A phenylalanine sits in the middle of the binding site on this Zn-ribbon domain-containing OB-fold protein, amid largely hydrophobic strands bordered by loops. All structures and binding outcomes described here are computed, not measured.

Target sequence: MSQEKIGYEKPLPRPPEPELTAPFWDAAKRHELILPHCAHCDKFFWYPREACPRCLRSGWSWVTASGKARLHTYTVVRQPANPAFAEDVPYAFAVIQLAEGVRMMSNIVECDIPDGLEVNMPLEVVFDDIDSDWTLVKFKPASEN

Starting minibinder: QSFMELGMAKLIARNLARSPGPEREKIKAMLRRHWREDLGMSDEEIRRAIREIDDWVERNANR

Co-folded model of the target and the binder:
């Protein structure tokens, strides 16, 4: 029998959506990855801040990113918090290096955990629509062209 | 700077909620290293962010 997603609830934490980061999450719902870019420095930065961390100027903009990355480091979570999460383990909590020169935390999906993971492996973005309001930005092994 | 503004907050919160205490400590160790090395956060900023995460997780993930 296929599993149904009816009435079965895993806790889904809903942190506030600060105004500064709201555009990032709105773009994720459109399946777009955007990053802060300082035109003065001609560099991307992470995380979103009021001012560019290099030149301290405000007025940076959100710019669409390629979605290409590499796996920098990871840890494997093997135990679920409770039985509702039993099917989520094992999973990887990772730092990924985006082609645009910034690092961020994410999960690695669509591969064997841990056997399919290799530091520096190429990754590409995948958008996980966990419900109608929220899309998470995750990464999977990059497909060949 | 609030934890919720550090980027990826939604993903981080979900991962902490679905992980038991020992696994949360592994995740936090990676977060501290990332925040210091990749994001340039000070020790005080990191401590504050961890306190906010702990408070938030205790109120929300354990319910």
């Amino acid at each position: 029998m296929s599993q149904e997603k009816i009435g079965y609830e895993k806790p889904l934490p809903r942190p506030p959506e600060p105004e500064l980061t709201a555009p990032f999450w709105d773009a994720a719902k459109r399946h777009e990855l955007i990053l802060p870019h300082c035109a003065h420095c001609d560099k991307f930065f992470w995380y979103p801040r009021e001012a560019c961390p290099r030149c301290l100027r405000s007025g940076w903009s959100w710019v669409t990113a390629s979605g290409k990355a590499r796996l920098h480091t990871y840890t494997v979570v093997r135990q679920p918090a409770n039985p509702a999460f039993a099917e989520d383990v094992p999973y990887a909590f990772a730092v990924i290096q985006l082609a645009e020169g910034v690092r961020m935390m994410s999960n690695i999906v669509e591969c064997d955990i841990p056997d399919g993971l290799e530091v520096n492996m190429p990754l590409e973005v995948v958008f996980d629509d966990i419900d109608s309001d929220w899309t998470l930005v995750k990464f999977k092994p990059a497909s060949e062209n | 700077q609030s934890f919720m503004e550090l980027g990826m907050a939604k993903l981080i919160a979900r991962n902490l909620a679905r992980s038991p205490g020992p696994e949360r400590e592994k995740i936090k160790a990676m977060l501290r290293r990332h925040w210091r090395e990749d994001l340039g956060m000070s020790d005080e900023e990191i401590r504050r962010a961890i306190r906010e995460i702990d408070d938030w997780v205790e109120r929300n993930a354990n319910r």

Of the binder's three helices, the first two cover that residue, target Phe93. Each trial makes substitutions in the parent, the best binder so far, and only improvements carry forward.

Trial 1 changes glutamine 1 to valine and serine 19 to threonine. If these go ahead, the parent is predicted to be matched as a binder, so it stays. Val1 still touches target Tyr47. In the loop after helix 1, Thr19 keeps the hydrogen bond to target Tyr91 and adds contact with target Val77, without evident net benefit.

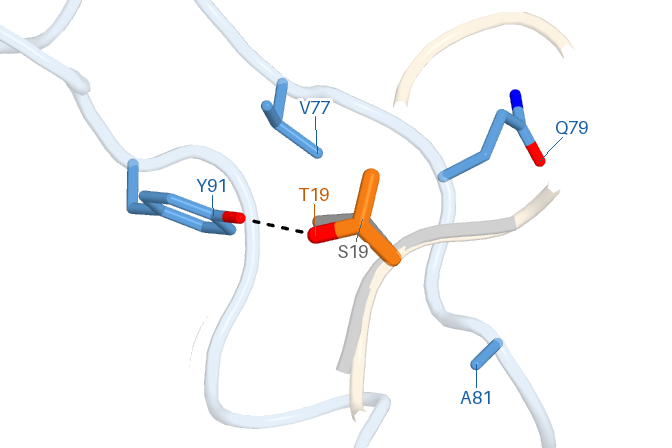
Serine 19 to threonine, with the old side chain gray, the new one orange, and target Val77, Gln79, Ala81 and Tyr91 blue. Dashes in these pictures mark polar contacts in a single prediction; some don't hold up in repeat predictions, and the text doesn't count them.

In trial 2, the binder with arginine 18 to proline and lysine 26 to histidine is predicted to underperform the parent. Arg18 forms a salt bridge with target Asp88, rests against target Phe85 and Tyr91, and shares a backbone hydrogen bond with target Ala81. Proline only grazes that alanine, and the binder shifts. His26 also trades a hydrogen bond to the target Val76 backbone for contact with target Thr75, so either substitution could be responsible.

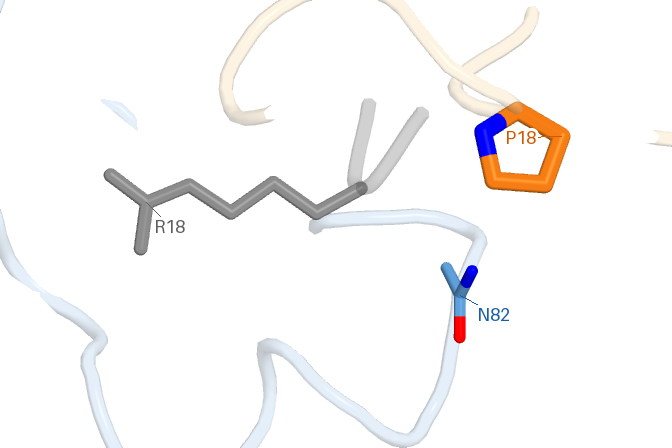
Arginine 18 to proline near target Asn82, with the parent laid onto the new pose.

Trial 3, adding asparagine 15 to phenylalanine and histidine 34 to isoleucine, should make binding far weaker. The variant cannot be reliably placed on the target. In the parent, Asn15 hydrogen-bonds to target Tyr91 and Asn107, while His34 lies against target Val95, Arg103, Met104 and Met105. A phenyl ring cannot replace the amide's hydrogen bonds, and isoleucine may fit histidine's place poorly.

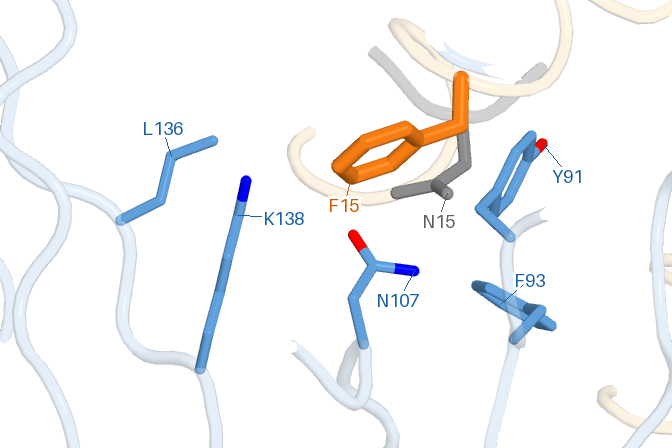
Asparagine 15 to phenylalanine near target Tyr91, Phe93 and Asn107, with the variant laid onto the parent's pose.

In trial 4, the expected effect of isoleucine 27 to valine and aspartate 38 to serine is much weaker binding. No dependable complex emerges. Both substitutions shorten side chains on helix 2, plausibly thinning Ile27's packing against target Val77 and Phe93 while removing the charge that pairs Asp38 with target Arg103.

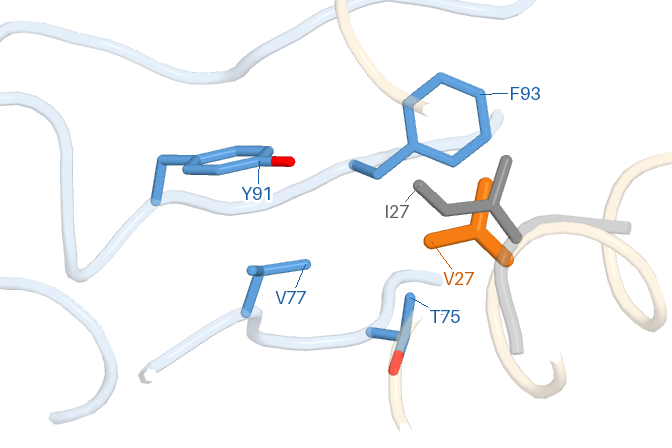
Isoleucine 27 to valine among target Thr75, Val77, Tyr91 and Phe93.

Trial 5 sets alanine 13 to aspartate and aspartate 38 to glutamate against the parent: the variant is predicted to bind far more weakly. Its position is unresolved. Asp13 puts a charge where alanine touched the nonpolar ring of target Pro15. Glu38 retains the charge for target Arg103, but its extra length may spoil the geometry.

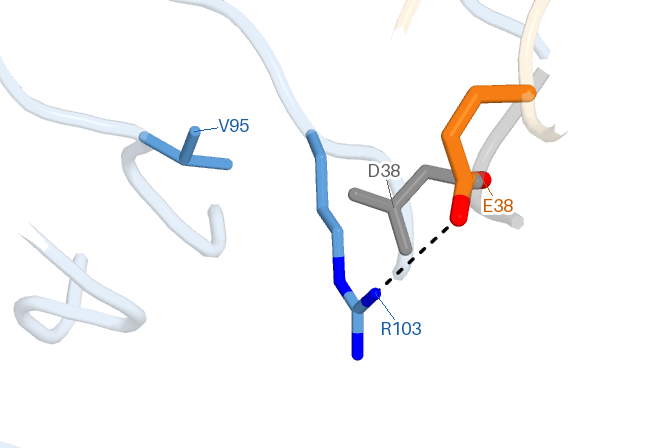
Aspartate 38 to glutamate beside target Val95 and Arg103.

If trial 6's isoleucine 27 to valine and histidine 34 to phenylalanine go ahead, the parent is expected to remain the better binder. Phe34 keeps histidine's neighbors, but Val27 holds only target Phe93 and loses target Val77. The salt bridge from binder Lys10 to target Glu17 also disappears. Valine permits a defined complex here, which suggests that Ser38 contributes to the larger loss in trial 4.

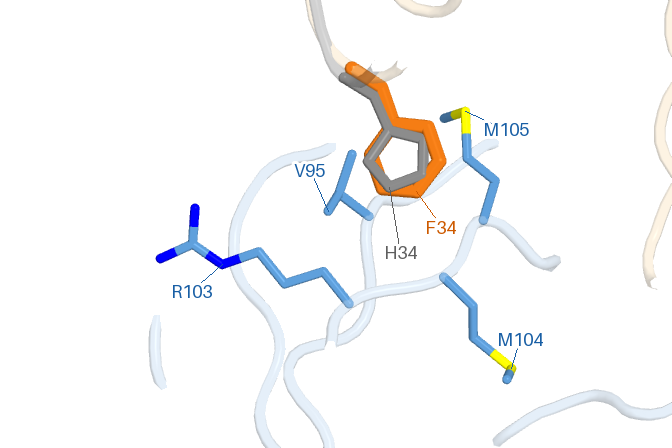
Histidine 34 to phenylalanine beside target Val95, Arg103, Met104 and Met105.

In trial 7, the binder with leucine 6 to tyrosine and histidine 34 to valine is predicted to fall far short of the parent. It has no convincing placement. Like isoleucine, valine is beta-branched and lacks a flat ring, which position 34 may prefer. The larger Tyr6, replacing a leucine against target Tyr47, could also interfere.

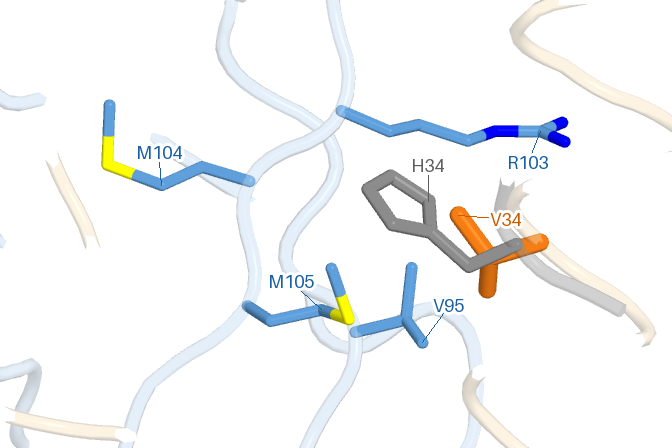
Histidine 34 to valine beside target Val95, Arg103, Met104 and Met105.

Trial 8, adding glutamine 1 to tryptophan and tryptophan 56 to methionine, should make binding weaker. Gln1 touches target Tyr47, and Trp56 on helix 3 covers target Pro13 and Pro15, whereas neither replacement finds a lasting partner. Binder Met4 also leaves the target's proline-rich stretch, so lost packing at this edge may explain the decline.

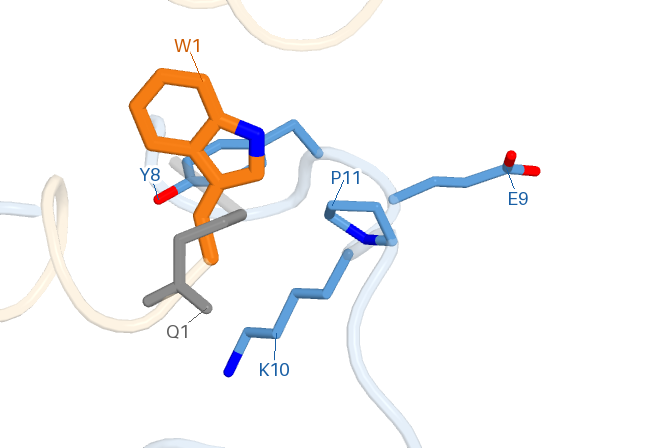
Glutamine 1 to tryptophan near target Tyr8, Glu9, Lys10 and Pro11, with the parent laid onto the new pose.

In trial 9, the predicted effect of isoleucine 27 to methionine and methionine 30 to asparagine is far weaker binding. The variant's contacts cannot be trusted. The parent's Met30 spreads across the target strands, touching Thr73 through Thr75 and Phe93 through Val95. A short polar amide probably suits that largely nonpolar surface badly, though Met27 may share the blame.

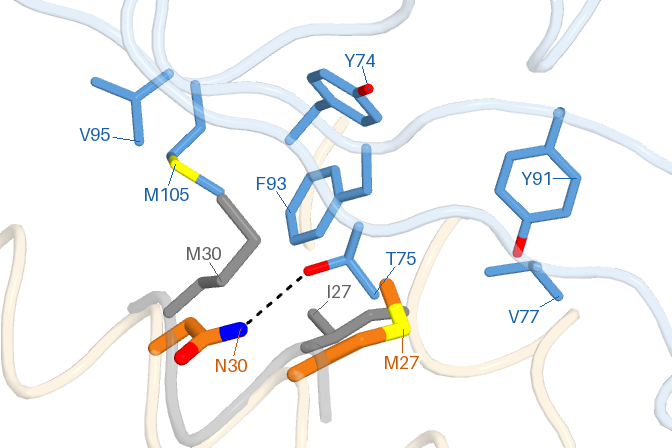
Methionine 30 to asparagine and isoleucine 27 to methionine over target Thr75, Val77, Phe93 and Val95.

Trial 10 compares glutamine 1 to glutamate and asparagine 15 to leucine with the parent: modelled binding is weaker. Leu15 still touches target Tyr91 but makes none of asparagine's hydrogen bonds. Glu1 leaves target Tyr47, and the binder moves. Together with trial 3, this suggests that position 15 needs polarity.

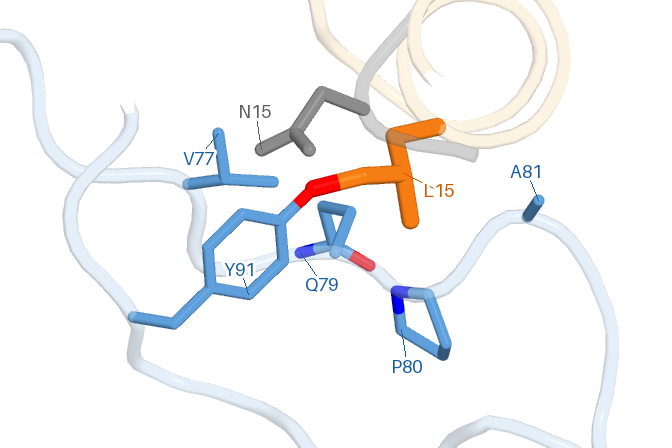
Asparagine 15 to leucine near target Val77, Gln79 and Tyr91, with the parent laid onto the new pose.

If trial 11's aspartate 38 to tryptophan and leucine 39 to tryptophan go ahead, the parent is predicted to be the better binder by far. No clear binding mode remains. The salt bridge to target Arg103 becomes impossible, and adjacent indole rings may crowd the end of helix 2, where Leu39 meets target Trp46 and Tyr47.

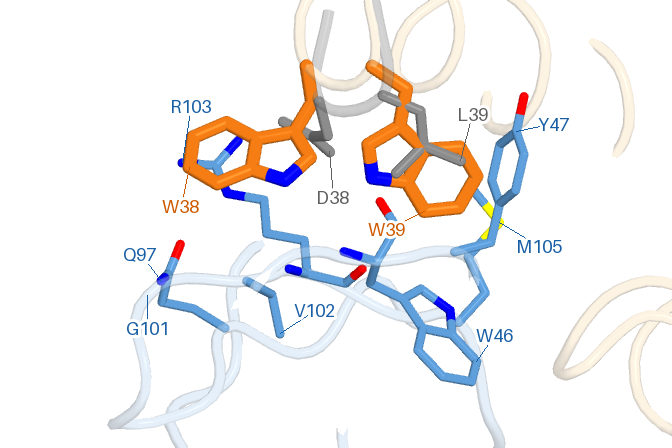
Aspartate 38 and leucine 39, each to tryptophan, near target Trp46, Tyr47 and Arg103.

In trial 12, the binder with leucine 6 to alanine and proline 20 to serine is expected to match the parent, which stays. Ala6 still reaches target Tyr47, while Ser20 only brushes target Gln79, Pro80 and Ala81, where proline rested. As the binder shifts, Met4 loses its contacts, but Arg14 gains target Ile130 and Ser19 gains target Val77, perhaps in compensation.

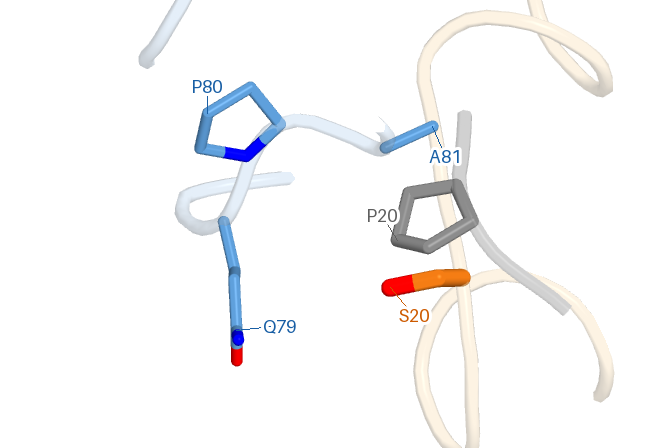
Proline 20 to serine beside target Gln79, Pro80 and Ala81.

Trial 13, adding proline 20 to alanine and leucine 31 to histidine, should weaken binding greatly. Where this variant sits is uncertain. Since trial 12 tolerates losing the proline, suspicion falls on His31, a polar ring replacing a leucine that lies against hydrophobic target Phe93 and Met105.

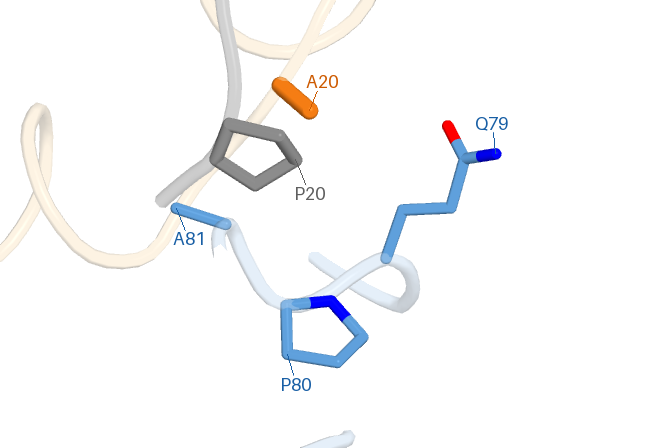
Proline 20 to alanine beside target Gln79, Pro80 and Ala81.

In trial 14, the expected effect of serine 19 to alanine and tryptophan 56 to tyrosine is stronger binding, and this variant becomes the parent. Ala19 exchanges the hydrogen bond to target Tyr91 for nonpolar contact with target Val77, while Tyr56 lets go of target Pro13 and Pro15. On helix 1, Lys10 loses its salt bridge but joins Leu11 against target Leu136, and Arg14 reaches target Ile130. The new packing may outweigh the losses, but neither substitution can be credited alone.

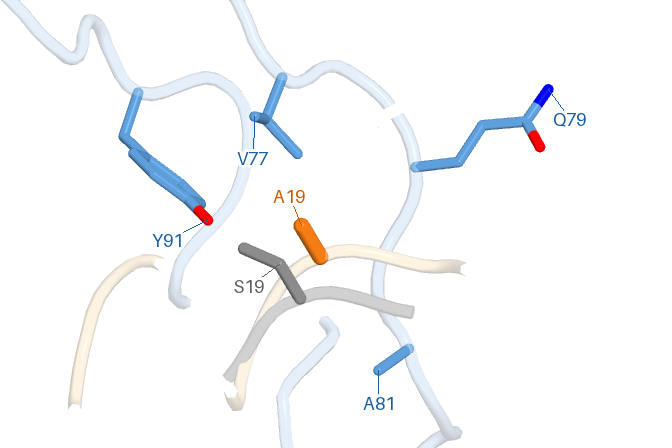
Serine 19 to alanine among target Val77, Gln79, Ala81 and Tyr91.

Trial 15 sets alanine 9 to serine and aspartate 38 to proline against the new parent: predicted binding is far weaker. Ser9 loses a marginal contact with target Trp25. Pro38 touches target Val102 and Arg103 but cannot form the salt bridge, and, lacking a backbone amide hydrogen, may also distort helix 2.

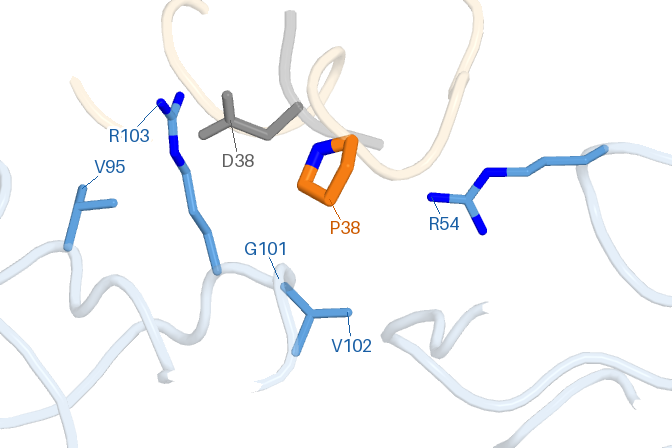
Aspartate 38 to proline near target Val95, Val102 and Arg103.

If trial 16's alanine 19 to phenylalanine and leucine 39 to valine go ahead, the parent is expected to be much the better binder. Phe19 still touches only target Val77, and its bulk may drive the accompanying displacement of the binder. Val39 keeps target Tyr47 and gains a backbone hydrogen bond to target Arg49, but loses target Trp46, perhaps because it is too short.

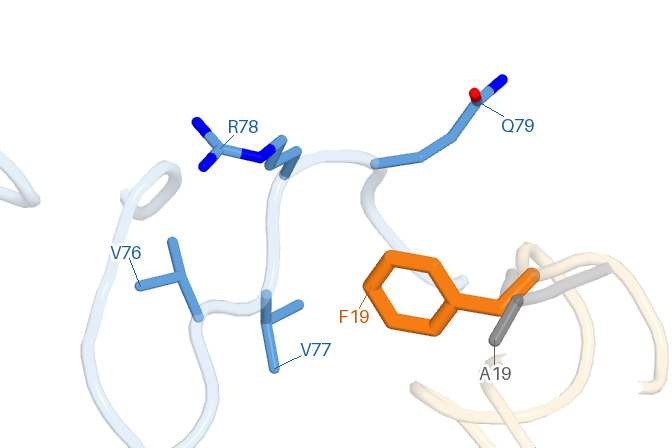
Alanine 19 to phenylalanine near target Val76 through Gln79, with the parent laid onto the new pose.

In trial 17, the binder with leucine 31 to tryptophan and arginine 63 to methionine is predicted to underperform the parent severely. No reliable arrangement is found. Terminal Arg63 has no persistent target partner, so the likelier cause is that Trp31 is too large for the space beside target Phe93 and Met105.

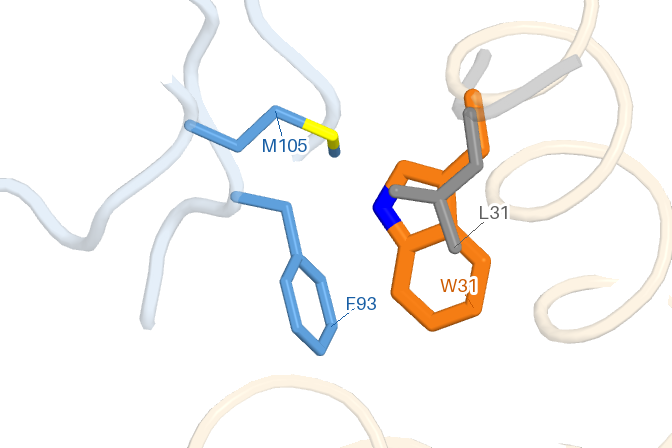
Leucine 31 to tryptophan beside target Phe93 and Met105.

Trial 18, adding methionine 4 to proline and leucine 39 to tyrosine, should leave binding about the same, so the parent stays. Position 4 moves from target Pro18 to target Tyr47. Tyr39 keeps target Trp46 and Tyr47 and adds a hydrogen bond to the target Arg103 backbone. Packing lost by binder Glu5, Leu6 and Arg18 may offset this gain.

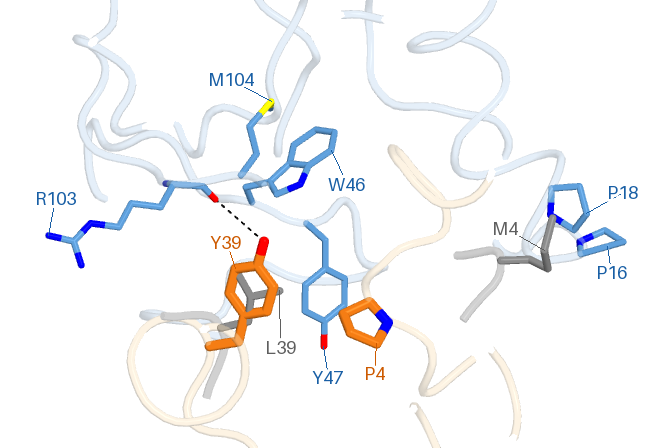
Leucine 39 to tyrosine and methionine 4 to proline near target Pro18, Trp46, Tyr47 and Arg103.

In trial 19, the predicted effect of proline 20 to serine and leucine 39 to phenylalanine is stronger binding, and both are kept. Phe39 offers an aromatic face to target Trp46 and Tyr47. Ser20, which has the amide hydrogen that proline lacks, forms a backbone-to-backbone hydrogen bond with target Gln79. Binder Glu23 also engages that glutamine, and Ile27 gains contact with target Val77. Ser20 brings no net gain in different company in trial 12, so the credit remains unassigned.

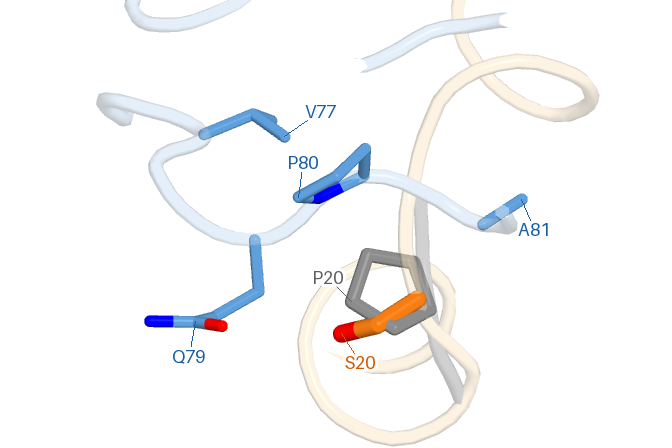
Proline 20 to serine beside target Val77, Gln79, Pro80 and Ala81.

The best design overall carries serine 19 to alanine, proline 20 to serine, leucine 39 to phenylalanine and tryptophan 56 to tyrosine. Its interface is modelled with confidence, and it is predicted to bind far better than the starting design.

Final sequence: QSFMELGMAKLIARNLARASGPEREKIKAMLRRHWREDFGMSDEEIRRAIREIDDYVERNANR

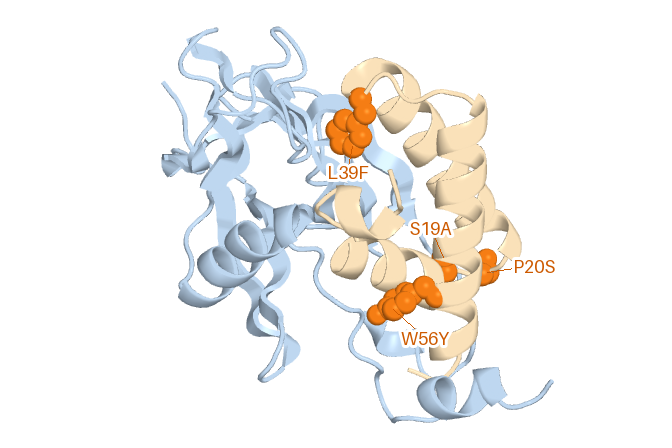
The final complex, with the target pale blue, the binder pale orange and the substituted side chains as orange spheres.

The predictions favor a hydrophobic center with polar anchors on either side, although paired substitutions make each preference an inference. Binder Ile27, Met30 and Leu31 cover the strands around target Phe93 and appear to need medium-sized nonpolar side chains, while position 34 seems best left as histidine. The anchors are Asn15, hydrogen-bonded to target Tyr91 and Asn107, Arg18, paired with target Asp88, and Asp38, paired with target Arg103.

At the edges, the predictions favor a small residue at binder position 19 against target Val77, a backbone at 20 free to bond with target Gln79, and phenylalanine at 39 against target Trp46 and Tyr47. They argue against polar or oversized side chains in the center, hydrophobic ones at 15, beta-branched ones at 34 or 39, proline at helical positions 18 and 38, and replacing Asp38, possibly even with glutamate.